The target is a ferredoxin family protein.

Target sequence: MAKINKKFKLFIDEELCKGCNICVELCNLHVFDISPKINNKGYYIPVPERIEDCNGCQICELSCPELSLILEEIRL

Starting antibody Fv, numbered sequentially along each chain: VH: QVQLVQSGAEVKKPGSSVKVSCKASGGSFRIQLLSWVRQAPGQGLEWMGSIFPIIDYINYAQKFQGRVTITADESTSTAYMELSSLRSEDTAVYYCARGSRGKSDHWGQGTLVTVSS VL: DIQMTQSPSSVSASVGDRVTITCRASQGIKRALNWYQQKPGKAPKLLIYAASRLQSGVPSRFSGSGSGTDFTLTISSLQPEDFATYYCQQSYSLSTFGQGTKVEIK

Here is the predicted structure of the unmutated complex.
């Protein structure tokens, strides 16, 4: 019997994000990097480079003060 | 730069409770994971629970659910672990550990709790 | 809770030897695996996080590999200061330590 791995996708509203990096610091799965990507207001925003490692805990979504992250399970 | 200083050793009777403190200095207390890990004499490490103070997000190991309470006081940068209904098997060194990004890269000095009649 | 099983329980090796310690998870934990070193009477020290990432200040002779359920810590050339007990820790769901591997230097 094959095991089904849950998969996730993450939406970051780049225009709401102010680059506080709380989500980077709290992610136990190391999903995020800090990158040179700058939004229109000059903030460096995080990038979910390793979303395949996400466990779905939603801590990043719950902790964002700007409400700029949405974590969704991909159902196949 | 980051230091974790724990409260001193305690001797407790069975059935009582112990509350160990862990004062953090340096770094951002609110946004780091703070964990409690114990080690009985001659035994391995045992994770008890963790807190993210910024969202008051607390997890406990199933073994300790109902006996352990982990709290944090942001105004003093201090975390607490209280273990109730103590038994002799709870004799251990209790560590606090702190870090970000899923790692515990800073550890307190440990607090010996001895449970004996 | 996810169980973590380390092997061997102990190893005795000479300075310069390659030492390999394994850790197996009872279910998939992706790469949420850390390695710690602990010397007698001291707090644990982080060596490796996210399965393969070397912690700052840790010698490059330490390396980690694996994903899913099977993980390895390797010491490429054992040094006298590497006498210690080594623990893996999963952080995928809650947290769990392995039972430890004691490395003794002949």
């Amino acid at each position: 019997m094959a095991k089904i791995n849950k998969k996730f996708k993450l939406f970051i509203d780049e225009e709401l994000c102010k680059g506080c990096n709380i989500c980077v610091e709290l992610c136990n799965l190391h999903v995020f990097d800090i990158s040179p990507k700058i939004n229109n207001k000059g903030y460096y925003i995080p990038v979910p480079e390793r979303i395949e490692d996400c466990n779905g805990c939603q801590i990043c979504e719950l902790s964002c003060p700007e409400l700029s992250l949405i974590l969704e399970e991909i159902r196949l | 730069q980051v230091q974790l200083v724990q409260s001193g050793a305690e001797v407790k009777k069975p059935g009582s409770s112990v509350k160990v403190s862990c004062k953090a200095s340096g770094g951002s207390f609110r946004i780091q994971l703070l964990s409690w890990v114990r080690q009985a004499p001659g035994q391995g490490l045992e994770w008890m629970g963790s807190i993210f103070p910024i969202i008051d997000y607390i997890n406990y190991a199933q073994k300790f659910q109902g006996r352990v309470t982990i709290t944090a006081d942001e105004s003093t940068s201090t975390a607490y672990m209280e273990l109730s209904s103590l038994r002799s098997e709870d004799t251990a060194v209790y560590y606090c550990a702190r870090g970000s990004r899923g790692k515990s890269d800073h550890w307190g000095q440990g607090t010996l709790v001895t449970v004996s009649s | 809770d996810i169980q973590m099983t380390q092997s061997p329980s102990s190893v005795s090796a000479s300075v310069g030897d390659r030492v390999t310690i394994t850790c197996r998870a009872s279910q998939g934990i992706k790469r949420a695996l850390n390695w710690y070193q602990q010397k007698p009477g001291k707090a644990p020290k982080l060596l490796i996080y996210a399965a393969s990432r070397l912690q700052s200040g840790v010698p490059s002779r330490f390396s980690g590999s694996g994903s899913g359920t099977d993980f390895t810590l390797t010491i490429s050339s054992l040094q006298p200061e590497d006498f210690a007990t080594y623990y893996c820790q999963q952080s995928y769901s809650l947290s769990t330590f392995g039972q430890g591997t004691k490395v003794e230097i002949k």

All structures and binding effects described here come from computation, not from experiment.

## Mutant 1

What happens with arginine in place of heavy-chain Ser100, in CDR-H3? Predicted binding is about the same, so the starting design stays. A hydrogen bond to target Glu25 becomes a salt bridge, but light-chain Arg31 loses its salt bridge to target Glu52, which may cancel any gain.

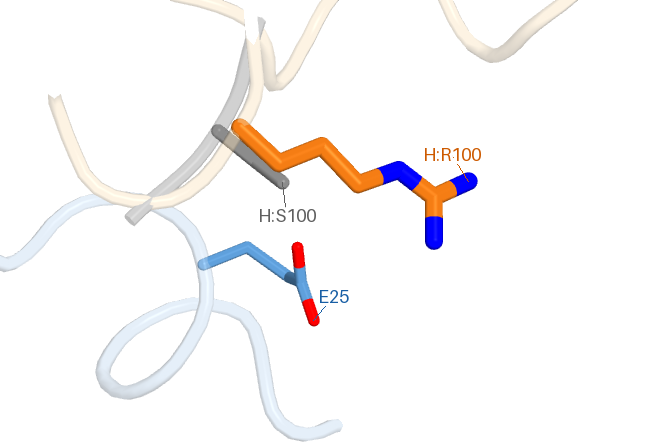
Arginine in place of heavy-chain Ser100 near target Glu25, with the old side chain gray, the new one orange and the target blue. Dashes in these pictures mark polar contacts in a single prediction; a bond that most other predictions lack is treated as absent in the text.

## Mutant 2

How does leucine in place of heavy-chain Ile55 fare alongside threonine in place of light-chain Tyr92? Predicted affinity hardly moves, and neither is kept. In CDR-H2, leucine extends the contact with target Ser63 to Ile59 and Leu62. In CDR-L3, threonine gives up tyrosine's contacts with target Leu29 and Asn55, while its backbone hydrogen-bonds to Asn28. Gains and losses may balance.

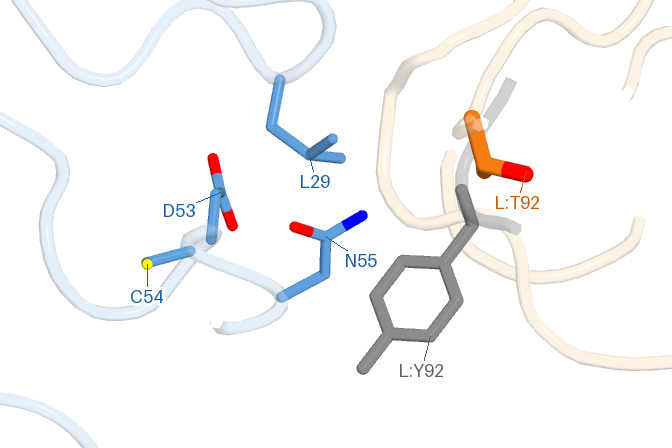
Threonine in place of light-chain Tyr92, with target Leu29 and Asn55.

## Mutant 3

What about proline in place of heavy-chain Tyr57 and arginine in place of light-chain Tyr92? This mutant is predicted to bind far more weakly and is dropped. The heavy-chain tyrosine rested against target Ile59, and the light-chain one against Leu29 and Asn55. Losing both rings may be costly, but the mutant cannot be placed reliably on the target, so the cause is uncertain.

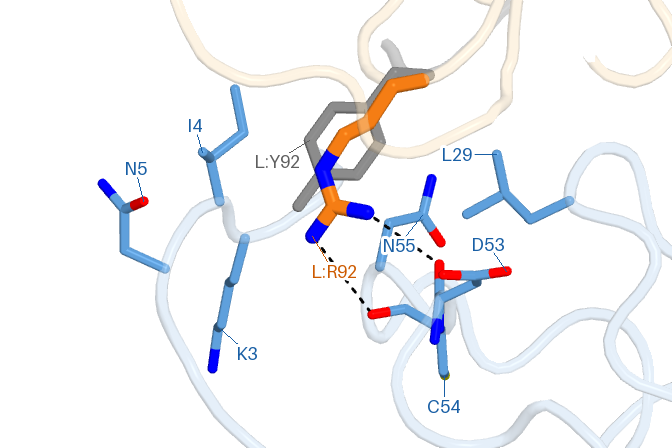
Arginine in place of light-chain Tyr92, with target Leu29, Asp53 and Asn55.

## Mutant 4

What does asparagine in place of heavy-chain Gly102 do? Predicted affinity is lower, so glycine stays. This CDR-H3 residue only grazes target Cys27 and Asn28. The mutant's position is uncertain, but a side chain here may crowd the target or restrict a backbone shape that glycine allows.

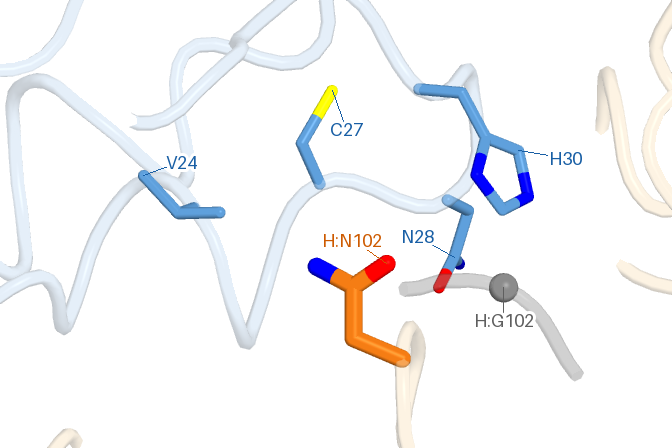
Asparagine in place of heavy-chain Gly102, overlaid on the earlier design's pose near target Cys27 and Asn28.

## Mutant 5

What follows from leucine in place of light-chain Ser91 and asparagine in place of light-chain Tyr92? Predicted binding is stronger, making this the best design so far. Leucine, like serine, only brushes the target near Leu29. Asparagine retains the backbone hydrogen bond to target Asn55 but loses tyrosine's packing. Elsewhere, heavy-chain Ile55 reaches target Leu62, and heavy-chain Gly102 hydrogen-bonds to target Asn28. The benefit may be indirect, and neither mutation can be credited alone.

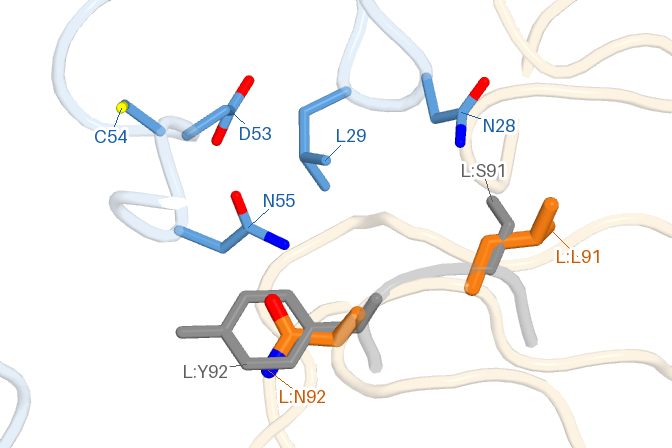
Leucine and asparagine in place of light-chain Ser91 and Tyr92, with target Asn28, Leu29 and Asn55.

## Mutant 6

What comes of tyrosine in place of heavy-chain Gln32 and histidine in place of light-chain Lys30? The pair is predicted to bind more weakly and is set aside. Glutamine skimmed target Leu26, whereas tyrosine lies against Glu25. In CDR-L1, histidine touches target Asn55 but loses lysine's contact with Asp53 and hydrogen bond to the Cys54 backbone. Light-chain Arg31 also loses its salt bridge to Asp53. This acidic patch may suit lysine better than a shorter, mostly neutral histidine.

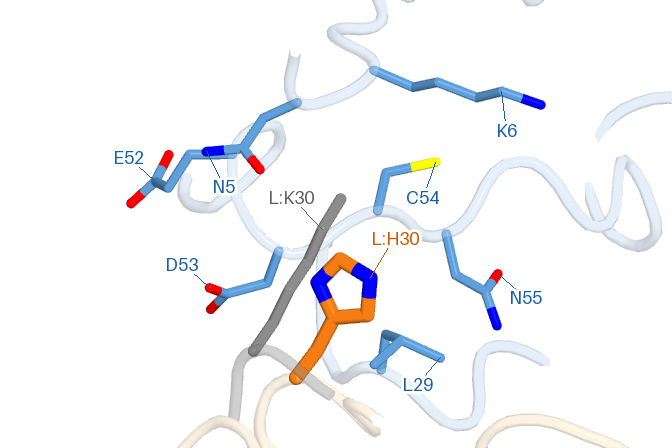
Histidine in place of light-chain Lys30, with target Asp53, Cys54 and Asn55.

## Mutant 7

What is the effect of isoleucine in place of heavy-chain Leu33, in CDR-H1? Predicted affinity is higher, and this becomes the best design so far. Leucine scarcely reached target Asn28, while isoleucine settles against Leu26, so its earlier branch point seems to fit this hydrophobic spot better. Heavy-chain Gly102 also trades its hydrogen bond to target Asn28 for a backbone-to-backbone one with Cys27.

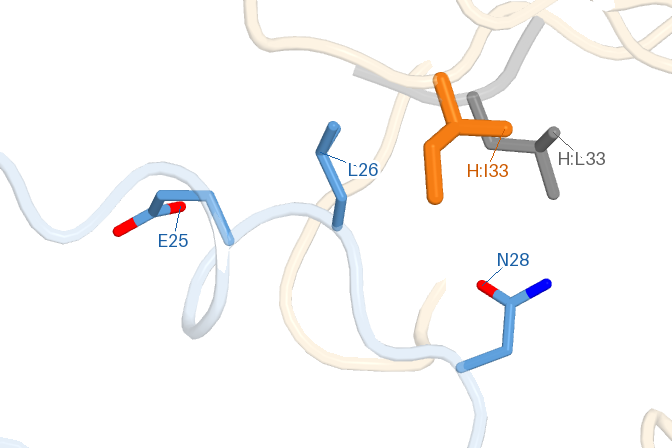
Isoleucine in place of heavy-chain Leu33, with target Leu26 and Asn28.

## Mutant 8

How do arginine in place of heavy-chain Ile33 and lysine in place of heavy-chain Ser100 perform? Predicted binding is weaker, and both are discarded. Arginine leaves target Leu26 to hydrogen-bond with Asn28. Lysine touches target Glu25 without serine's hydrogen bond or a salt bridge. Heavy-chain Gly102 loses its bond to target Cys27, and light-chain Arg31 its salt bridges to Glu52 and Asp53. The added charges apparently fail to repay these losses.

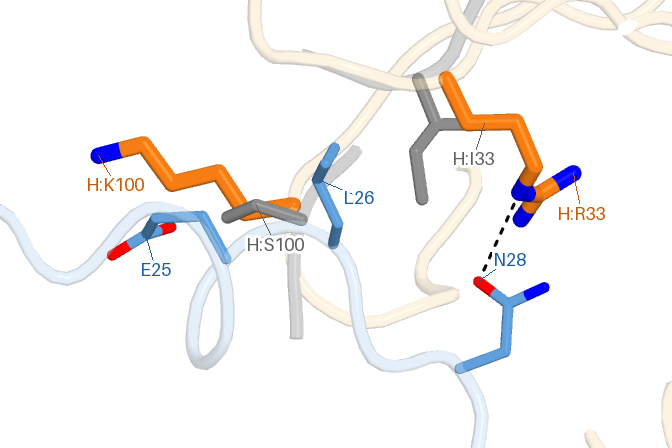
Arginine and lysine in place of heavy-chain Ile33 and Ser100, with target Glu25, Leu26 and Asn28.

## Mutant 9

What happens with tyrosine in place of heavy-chain Phe52 and asparagine in place of heavy-chain Gly102? Predicted affinity is much lower, so neither is adopted. In CDR-H2, tyrosine keeps phenylalanine's contact with target Ile59 but loses Leu26. Asparagine forfeits the backbone bond to target Cys27 and only skims His30. It also hurt on its own, making it the likelier cause.

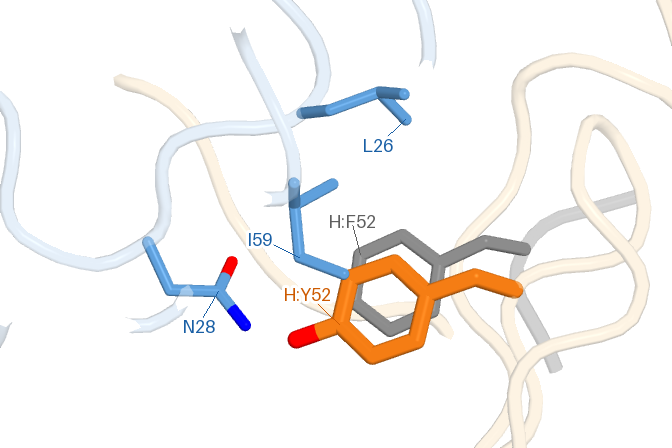
Tyrosine in place of heavy-chain Phe52, with target Leu26, Asn28 and Ile59.

## Mutant 10

What about methionine in place of heavy-chain Phe52 and lysine in place of heavy-chain Ile55? The mutant is predicted to bind more weakly and goes no further. Methionine holds target Ile59 but not Leu26. Lysine still touches target Ser63 and hydrogen-bonds to the Leu62 backbone, but gives up isoleucine's packing against Ile59 and Leu62. A charge may be poorly suited to this largely hydrophobic surface, though either mutation could contribute.

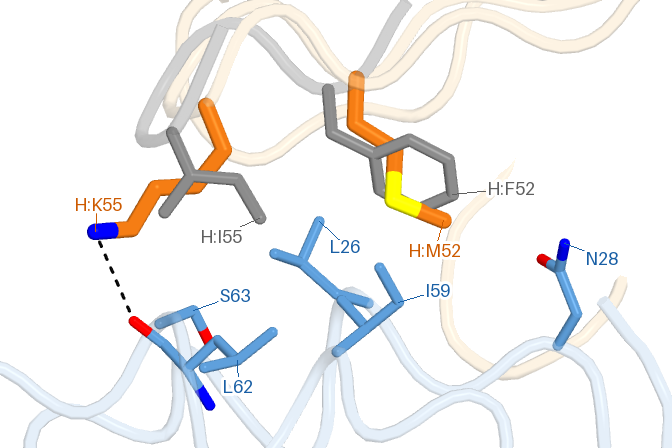
Methionine and lysine in place of heavy-chain Phe52 and Ile55, with target Leu26, Ile59, Leu62 and Ser63.

## Mutant 11

What results from tryptophan in place of heavy-chain Ile33 and alanine in place of heavy-chain Ile55? Predicted binding is essentially unchanged, and both isoleucines stay. Tryptophan preserves the packing against target Leu26 and adds hydrogen bonds to its backbone and to Asn28. Alanine is too short to cover target Ile59 and Leu62 and only grazes Ser63. One mutation may offset the other.

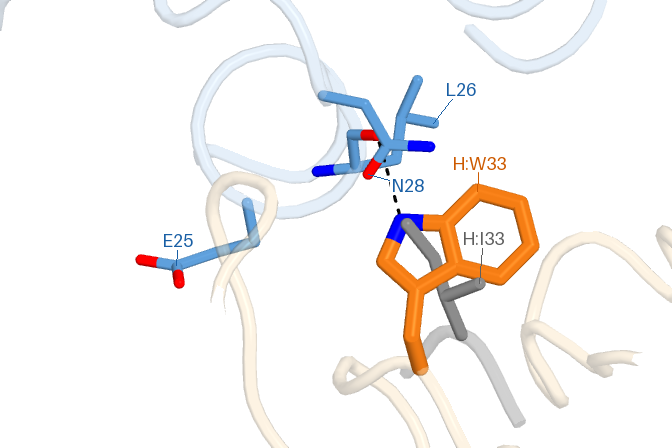
Tryptophan in place of heavy-chain Ile33, with target Leu26 and Asn28.

## Mutant 12

How do glutamine in place of heavy-chain Ile33 and asparagine in place of heavy-chain Ser100 fare? Predicted affinity is similar, and neither is retained. Glutamine exchanges packing against target Leu26 for a hydrogen bond to Asn28, while asparagine reproduces serine's hydrogen bond to Glu25. Neutral polar contacts seem able to compensate here.

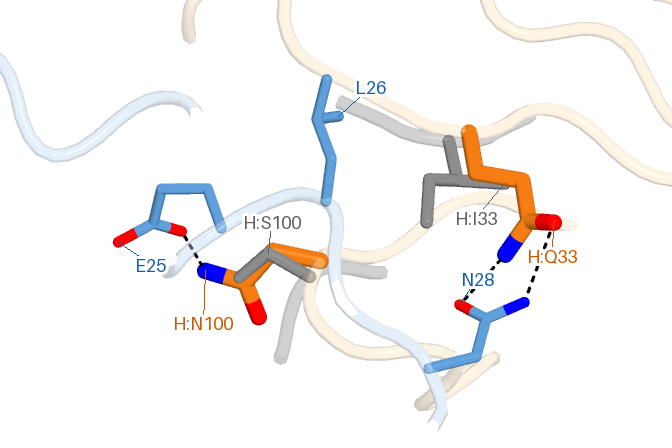
Glutamine and asparagine in place of heavy-chain Ile33 and Ser100, with target Glu25, Leu26 and Asn28.

## Mutant 13

What does tyrosine in place of heavy-chain Phe52 do alone? It is predicted to bind about as tightly, so phenylalanine remains. The ring stays against target Ile59, and a new hydrogen bond to Asn28 may make up for losing Leu26. This points further to heavy-chain Asn102 as the main problem in mutant 9.

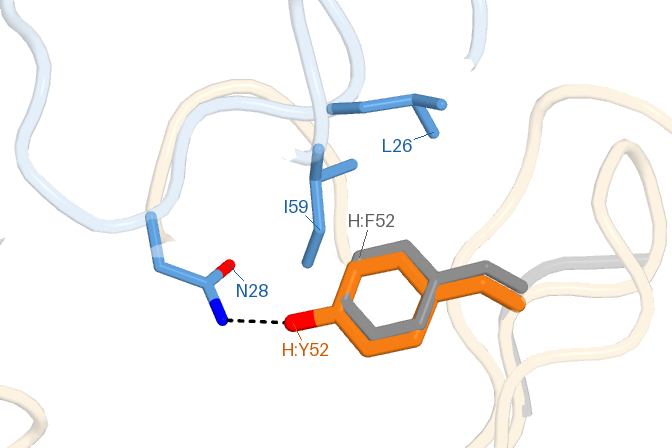
Tyrosine in place of heavy-chain Phe52, with target Leu26, Asn28 and Ile59.

## Mutant 14

What follows from arginine in place of heavy-chain Ser100 and tyrosine in place of light-chain Asn92? This mutant is predicted to bind more tightly and becomes the best design so far. Arginine replaces the hydrogen bond to target Glu25 with a salt bridge. The restored tyrosine keeps the backbone bond to target Asn55 and adds packing against it, while light-chain Lys30 regains a hydrogen bond to the target Glu52 backbone. Arginine alone made no clear difference in the starting design, so the gain may reflect tyrosine, the combination or the mutations kept since.

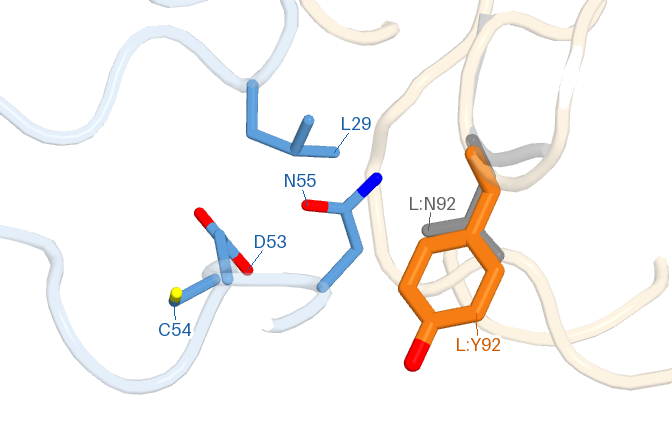
Tyrosine in place of light-chain Asn92, with target Leu29 and Asn55.

## Mutant 15

What is the effect of methionine in place of light-chain Ala32, in CDR-L1? Predicted binding is far weaker, so alanine stays. Alanine only brushed target Leu29, whereas methionine presses against Leu29 and His30, and light-chain Arg53 loses its contact with His30. The extra contacts do not explain the drop, but the larger side chain may crowd a close fit.

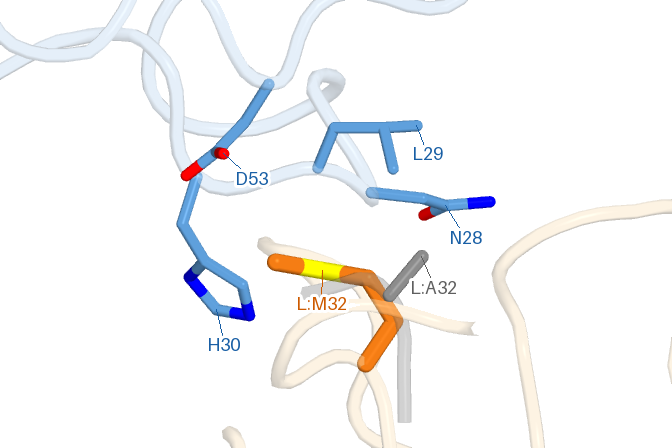
Methionine in place of light-chain Ala32, with target Leu29 and His30.

## Mutant 16

What about lysine in place of heavy-chain Arg101 and leucine in place of heavy-chain Gly102? Predicted affinity is far lower, and both are dropped. Lysine keeps arginine's contacts with target Val24, Glu25 and His30, except for the backbone hydrogen bond to His30. Leucine lies against target Asn28 but loses glycine's bond to Cys27. Every mutant replacing this glycine fares worse, suggesting that side chains disturb the loop, although lysine may share the blame.

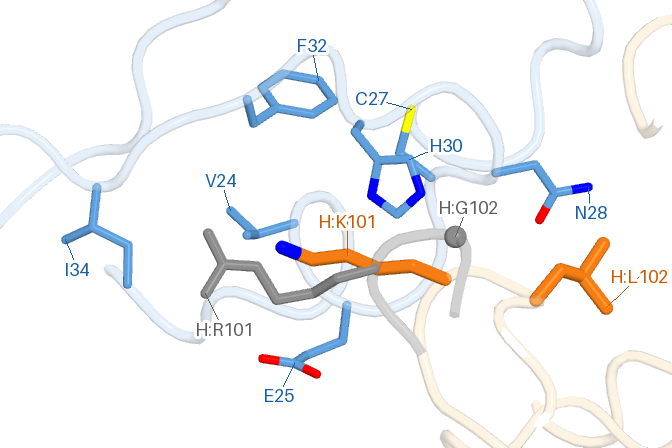
Lysine and leucine in place of heavy-chain Arg101 and Gly102, with target Val24, Glu25, Cys27, Asn28 and His30.

## The resulting design

The overall best is mutant 14, which is predicted to bind far more tightly than the starting design. It carries isoleucine in place of heavy-chain Leu33, arginine in place of heavy-chain Ser100 and leucine in place of light-chain Ser91.

Final sequence: VH: QVQLVQSGAEVKKPGSSVKVSCKASGGSFRIQILSWVRQAPGQGLEWMGSIFPIIDYINYAQKFQGRVTITADESTSTAYMELSSLRSEDTAVYYCARGRRGKSDHWGQGTLVTVSS VL: DIQMTQSPSSVSASVGDRVTITCRASQGIKRALNWYQQKPGKAPKLLIYAASRLQSGVPSRFSGSGSGTDFTLTISSLQPEDFATYYCQQLYSLSTFGQGTKVEIK

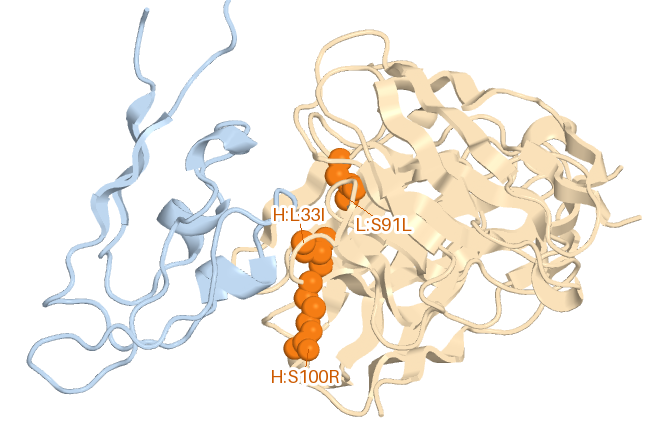
The whole final complex, with the target pale blue, the antibody pale orange and side chains that differ from the start as orange spheres.

## What this target wants

The predictions favor hydrophobic heavy-chain side chains against the target's helices: Ile31 and Ile54 at target Ile22, Ile33 at Leu26, Phe52 and Tyr57 at Ile59, and Ile55 across Ile59, Leu62 and Ser63. Heavy-chain position 52 also accepts tyrosine, and position 33 accepts tryptophan or glutamine in the combinations tried.

In CDR-H3, they favor Arg100 paired with target Glu25, Arg101 lying along Val24, Glu25 and His30, and Gly102 bonding to the Cys27 backbone. In the light chain, they favor basic Lys30 and Arg31 beside target Glu52 and Asp53, a small Ala32, and Leu91 with Tyr92 near target Asn55.

The clearest things to avoid are a side chain at heavy-chain position 102 and bulk at light-chain position 32. Positive charge at heavy-chain position 33 or 55, histidine at light-chain position 30, and replacing heavy-chain Tyr57 or Arg101 also look unfavorable, though each is seen only alongside another mutation.